# Mutating a minibinder against a bacterial STAS/SEC14 domain protein

The target is a bacterial STAS/SEC14 domain-containing protein, possibly just one domain of it. The binding site combines loops with neighboring helical surface.

Target sequence: MNPEIIYDSPFATLWYHHESKIIHHMAHEDYGAWESEEFRSMVMLGTRTMAERGAQKWLSDDRFSLSVNKEEFRWGAEHWFPDTIKAGWKHWAIVKPKHVIAQLNMEKAVKDYKAQGINAMFFSDVEKAMQWLEDQ

Starting binder, a 64-residue helical miniprotein: SAKKLMEVLENDAEYLREIIDEYKAATSSADKEYLMSLIELIIKDNPDLIVVIEKMEERERAAQ

Predicted structure:
């Protein structure tokens, strides 16, 4: 069964996988640089879908993501993460950014979020990330 | 967009500058070694960031 596209733009696509109940985004190779409004709109739509569908699993395919600025990281920590935890979030698979600073920033953010109870793991392969989430 | 990509480049340069400042301020050899390894990794990924830092510093001096 094909996943439902719930957000699609030049920067990223967001899917909902009905059978596994996975929220899944993919940063596009040609436009890895996020506009603030695009970033916030996409992730909060995923959060709302998680609450509405009773999902607990998120796959972040960030292989082609470039870094985001400090303001967007702060906004994610102060709004996206707590709101998504309230929505039922428990399991997070991250396919690592190839961009070094983006990878370092993601590692720091994930460390902070793991300390708050999220079950998170990094992958280099989307298929392995999906399988891990399906097993949770 | 080209404007957004330039913003990312300047944010990356600022991030690298902060790591360099932490390296200069660090007092333990273990901390200095770790910070230097990050600096080397970042520069290997995008060597142009050093040039961007130099241009940012020129702009900052001109604005004083």
């Amino acid at each position: 069964m094909n996943p439902e596209i719930i957000y699609d733009s030049p920067f990223a696509t967001l899917w909902y996988h009905h059978e596994s109940k996975i929220i899944h985004h993919m940063a596009h190779e040609d436009y890895g640089a996020w506009e603030s409004e695009e970033f916030r709109s996409m992730v909060m739509l995923g959060t709302r879908t998680m609450a509405e569908r009773g999902a607990q699993k998120w796959l972040s395919d960030d292989r082609f993501s470039l870094s985001v600025n400090k303001e967007e990281f702060r906004w994610g920590a102060e709004h996206w993460f707590p709101d998504t935890i309230k929505a039922g979030w428990k399991h997070w698979a991250i396919v690592k950014p190839k961009h070094v600073i983006a990878q370092l920033n993601m590692e720091k953010a994930v460390k902070d979020y793991k300390a708050q109870g999220i079950n998170a793991m990094f992958f280099s392969d989307v298929e392995k990330a999906m399988q891990w989430l399906e097993d949770q | 967009s080209a404007k957004k990509l330039m913003e990312v480049l300047e944010n990356d340069a600022e991030y690298l500058r902060e790591i360099i400042d932490e390296y200069k301020a660090a007092t333990s050899s273990a901390d200095k070694e770790y910070l230097m390894s990050l600096i080397e990794l970042i520069i290997k990924d995008n060597p142009d960031l050093i040039v961007v830092i130099e241009k940012m510093e020129e702009r900052e001096r001109a604005a004083q």

The site draws on three stretches of the target: G32 to S36, L66 to K70, and K98 to N105. Binder helix 1 runs across all three, while helix 2 lies against the target's hydrophobic V100, I101 and L104. All structures and all shifts in binding here come from computation, with no measurement to confirm them.

Each design is compared with the parent sequence, meaning the best one so far.

## K4Y

With K4Y, the binder is predicted to bind the target less tightly. Binder K4, early in helix 1, lies along target A33, W34 and E35 and hydrogen bonds to the W34 backbone. Tyrosine keeps only the packing against W34, so its rigid ring probably follows this loop less well than flexible lysine does. K4 stays.

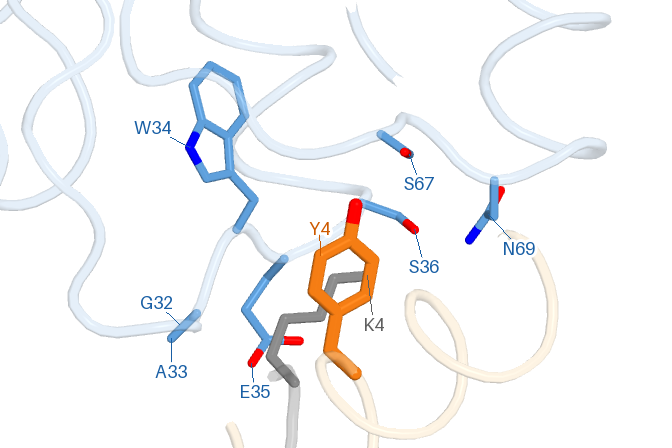
K4Y near target A33, W34 and E35, with the old side chain gray, the new one orange and target residues blue. Only one of the repeated predictions is pictured each time, with dashes for its possible hydrogen bonds; the description keeps to bonds found in a majority of the models.

## Y15L

Evaluated computationally, Y15L hurts binding badly. Binder Y15 on helix 1 rests against target I101, and with leucine there the binder has no reliable placement on the target. A smaller, branched side chain may be unable to cover the hydrophobic surface that the ring reaches. The parent sequence keeps Y15.

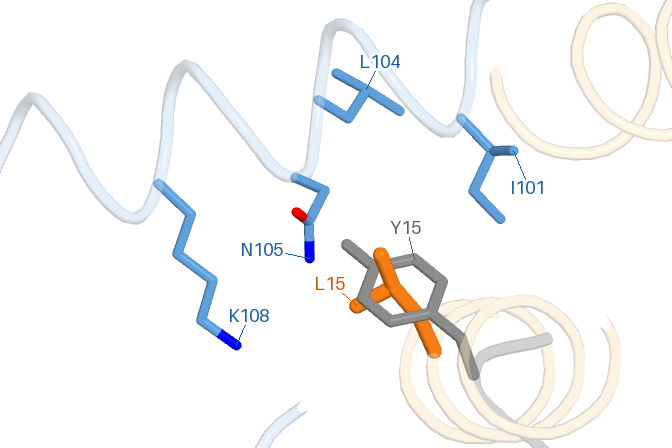
Y15L with target I101, L104, N105 and K108.

## D45M

Predicted affinity following D45M turns out much lower. Binder D45 on helix 2 touches target V100 and hydrogen bonds to its backbone. The mutant gives no trustworthy complex, plausibly because methionine is a poor partner for a polar backbone group. The mutation is dropped.

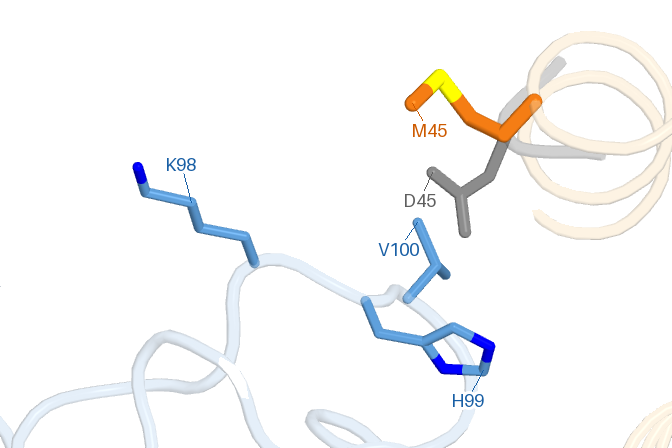
D45M beside target K98, H99 and V100.

## L49F

Against the target, L49F makes for a far worse predicted binder. Binder L49 on helix 3 only grazes target I101, yet the mutant's binding mode is uncertain. So slight a contact explains little, though the larger ring might crowd the binder's own helices. L49 remains.

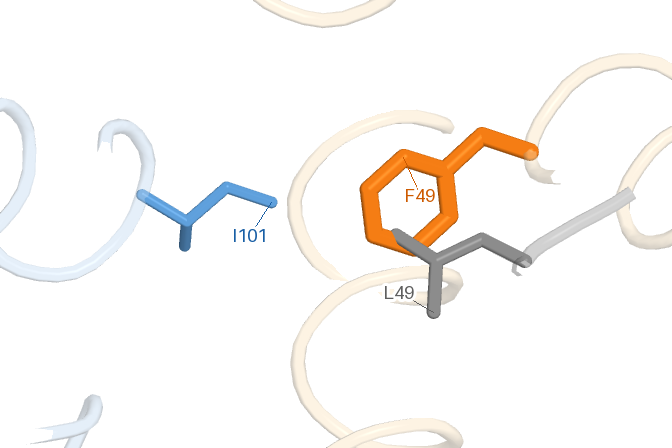
L49F near target I101.

## D12A and E18I

Introducing D12A and E18I into helix 1 sharply decreases computed affinity, and no convincing complex emerges. In the parent sequence, D12 hydrogen bonds to target S67 and H99 and contacts I101, while binder E18 forms a salt bridge with target K70. Nonpolar side chains cannot supply those polar interactions, but this design cannot tell us which loss matters more. Neither mutation is kept.

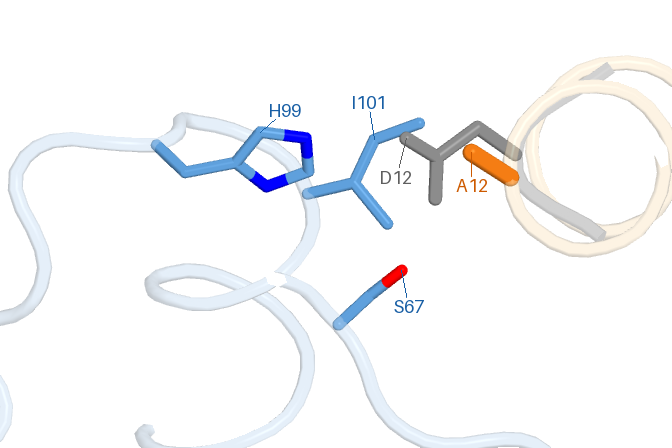
D12A, overlaid on the parent's pose, with target S67, H99 and I101.

## L41K

The binder bearing L41K is expected to engage the target far less tightly than the parent sequence does. Binder L41 on helix 2 sits against target V100, whereas the lysine variant cannot be placed with confidence. The likely cost is putting a charge, which prefers water, against a hydrophobic side chain. L41 is retained.

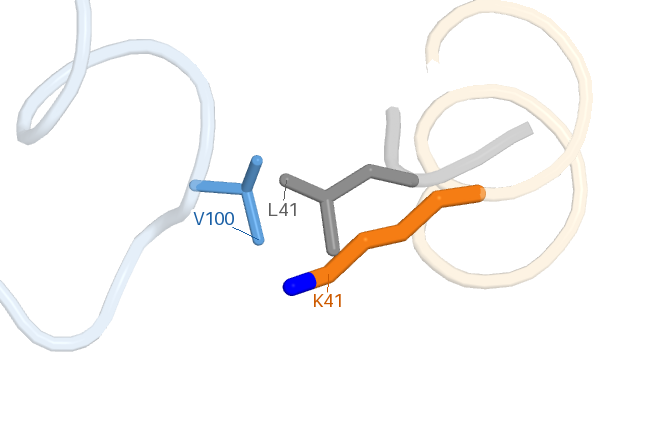
L41K next to target V100.

## L49P

With L49P, the binder is predicted to bind much less tightly and lacks a well-defined bound position. Leucine's glancing contact with target I101 seems too small to account for that. Proline has no backbone NH and may distort helix 3. Since phenylalanine also fares poorly, I suspect that L49, which stays, supports the binder's fold.

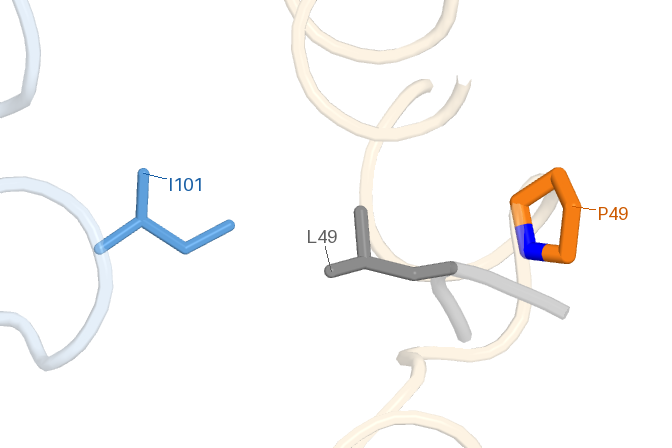
L49P, overlaid on the parent's pose, near target I101.

## K32R and D45Q

Evaluated together, K32R and D45Q help predicted binding. Both are on helix 2, where neither lysine nor arginine at position 32 holds a lasting contact with the target. Binder Q45 keeps aspartate's packing and backbone hydrogen bond at target V100, and adds a hydrogen bond to the K98 backbone and packing against H99. Nearby, binder I42 trades its contact with target L104 for one with V100.

Glutamine is longer than aspartate and can donate as well as accept hydrogen bonds, which may suit this stretch of backbone. Still, neither mutation is tested alone, so the credit belongs to the pair. Both enter the parent sequence.

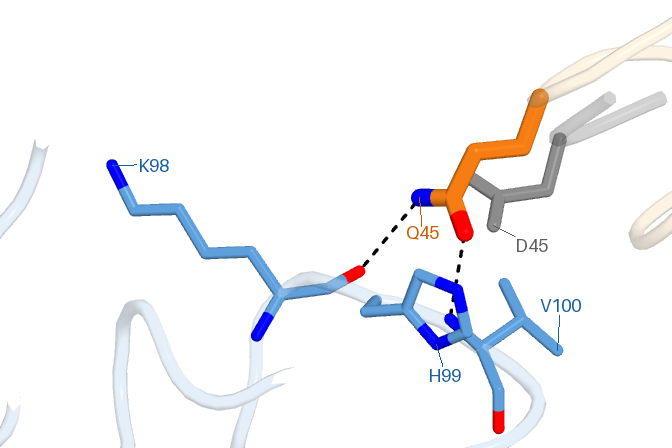
D45Q with target K98, H99 and V100.

## I42R

Computed affinity following I42R turns out far lower. Binder I42 on helix 2 nestles against target V100 and I101, while the arginine variant finds no dependable fit. A long, charged side chain is probably hard to accommodate against these nonpolar residues. I42 stays.

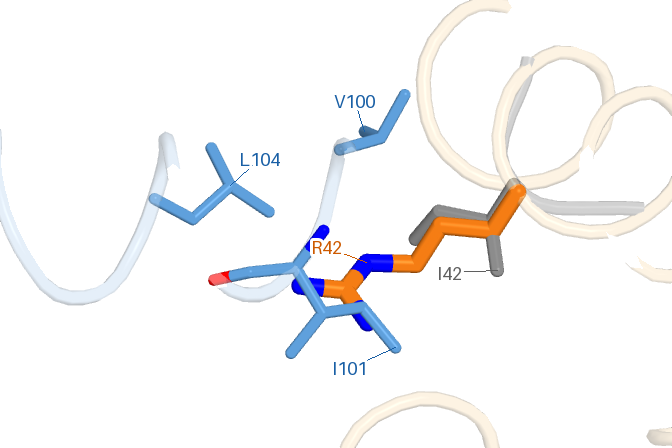
I42R, overlaid on the parent's pose, with target V100, I101 and L104.

## V8M and I42M

Pairing V8M with I42M makes for a much worse predicted binder, whose position on the target is unresolved. In the parent sequence, V8 on helix 1 contacts target A33 and L66, and binder I42 contacts target V100 and I101. Both mutations preserve hydrophobicity, which suggests that a compact, branched shape matters at one or both positions. The pair is discarded.

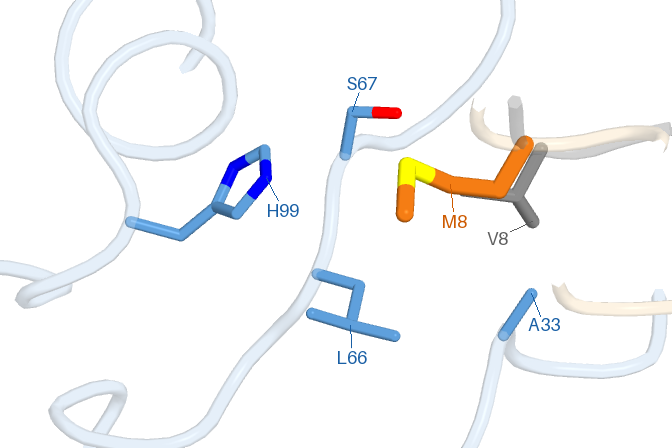
V8M among target A33, L66, S67 and H99.

## K4Y and Q45T

Introducing K4Y and Q45T greatly decreases predicted affinity and leaves no credible bound model. Binder K4 otherwise lies along target A33 to E35, and binder Q45 bonds to the backbone of target K98 and V100. Threonine may be too short for that job. K4Y alone costs less in the starting sequence, hinting that Q45T adds to the damage, although its effect is not isolated. Neither is carried forward.

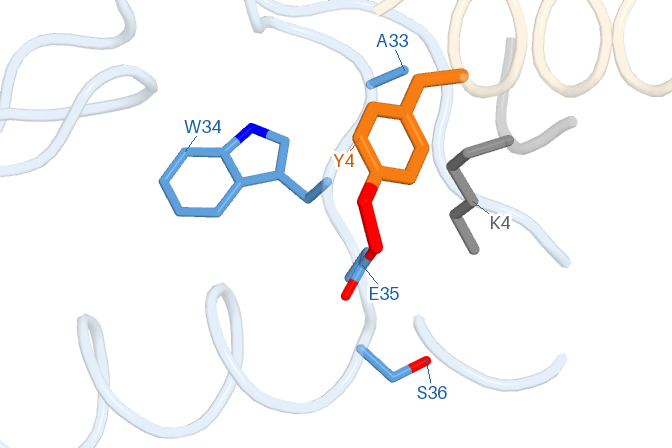
K4Y beside target A33, W34, E35 and S36.

## D48A

The binder bearing D48A is predicted to engage the target more tightly than the parent sequence does. Position 48 on helix 3 has no persistent target contact before or after, so the contacts don't explain the gain. Alanine favors helices more than aspartate does and might steady the fold. D48A joins K32R and D45Q in the parent sequence.

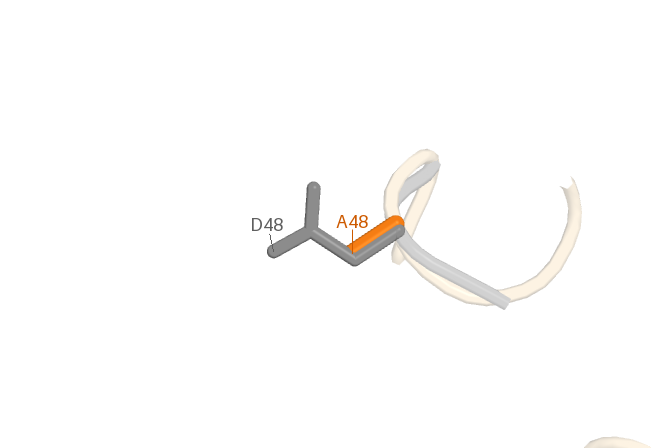
D48A, with no target residue close enough to be drawn.

## D12G

With D12G, modelled binding is far weaker and the bound arrangement becomes uncertain. Glycine removes the side chain that hydrogen bonds to target S67 and H99 and leans on I101, and it may also loosen helix 1. A change at binder position 12 is therefore costly even with E18 intact. D12 is kept.

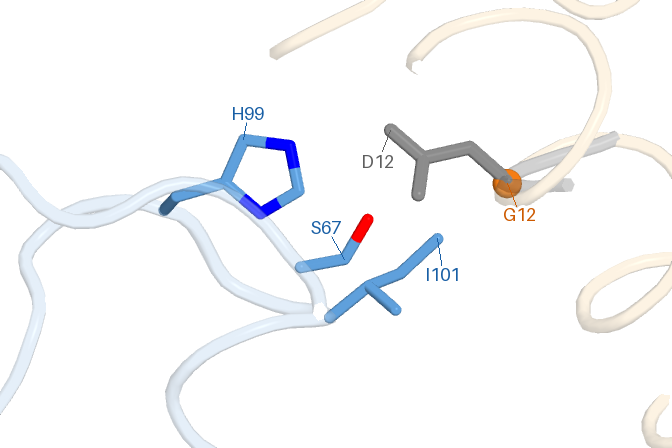
D12G, overlaid on the parent's pose, with target S67, H99 and I101.

## L5F

On evaluation, L5F severely hurts predicted binding. Binder L5 on helix 1 brushes target A33, whereas phenylalanine makes no consistent target contact. Elsewhere, binder K4 gains a salt bridge to target E35 and binder N11 a hydrogen bond to target S67, but binder Y15 loses its contact with target L104. The ring may shift how helix 1 sits, at a cost the new polar contacts do not repay. L5 stays.

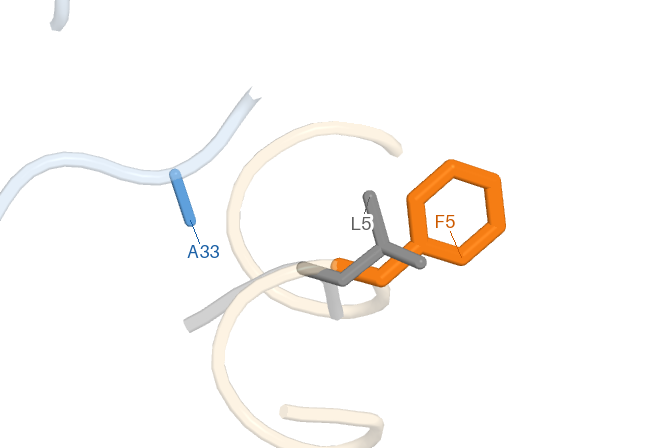
L5F near target A33.

## D12R

Predicted affinity following D12R turns out much lower, with no reliable complex to inspect. Arginine reverses the charge and adds bulk where the binder's aspartate fits among target S67, H99 and I101. Together with the other variants here, this suggests a need for a short hydrogen bond acceptor. The parent sequence is unchanged.

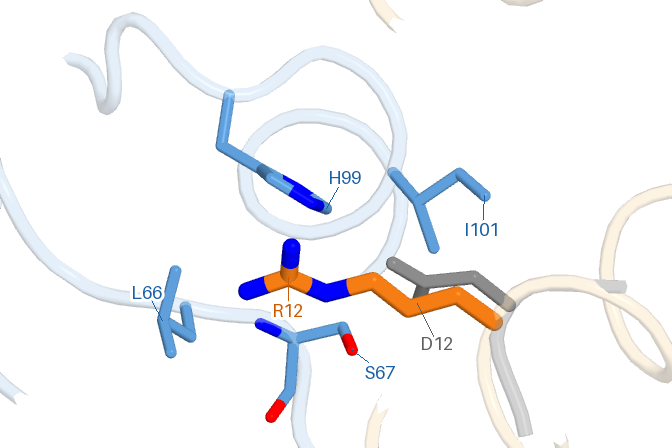
D12R, overlaid on the parent's pose, with target L66, S67, H99 and I101.

## I19M

Against the target, I19M makes for a better predicted binder. At this helix 1 position, both isoleucine and methionine only skim target L104, so the contacts offer no clear reason. Flexible, helix-friendly methionine may simply sit more comfortably at the interface edge. The mutation is kept.

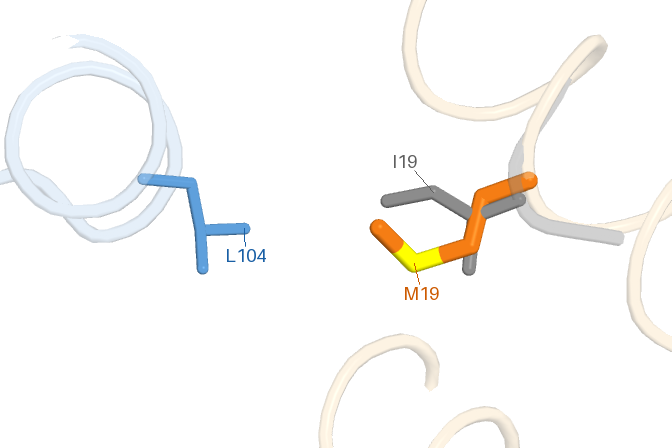
I19M near target L104.

## The final design and what this target wants

The best design overall carries I19M, K32R, D45Q and D48A, and is predicted to bind far better than the start, with a confidently modelled interface.

Final sequence: SAKKLMEVLENDAEYLREMIDEYKAATSSADREYLMSLIELIIKQNPALIVVIEKMEERERAAQ

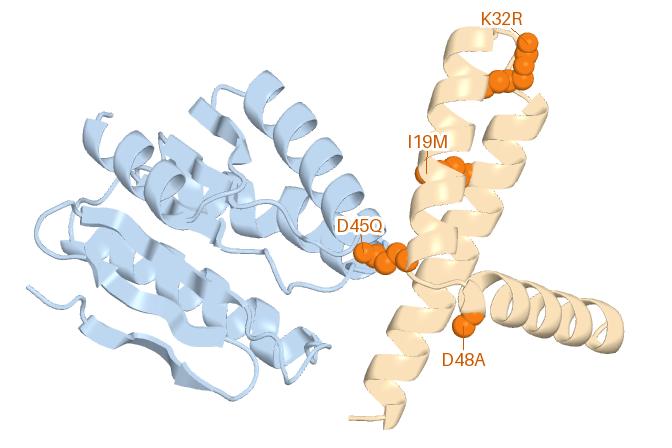
The final complex, with the target pale blue, the binder pale orange and side chains that differ from the start as orange spheres.

The predictions favor hydrophobic cover for target V100, I101 and L104, supplied by the binder's aromatic Y15 and aliphatic L41 and I42, along with the untested L38. Beside that patch they favor polar side chains of suitable reach: aspartate at binder position 12 for target S67 and H99, and glutamine at 45, tested together with K32R, for the backbone of target K98 and V100.

Along helix 1, they favor a flexible K4 against target A33 to E35, leucine at 5 against target G32 and A33, and probably a compact V8 against target L66. Binder N11 meets target N69 and binder E18 pairs with target K70, though neither is tested alone.

They argue against positive charge at binder positions 12, 41 and 42, aromatic rings at 4, 5 and 49, methionine at 45, and the helix breakers glycine at 12 and proline at 49. Positions with little or no target contact count too, and there the predictions favor M19, A48 and L49, possibly because they support the helices that present the interface.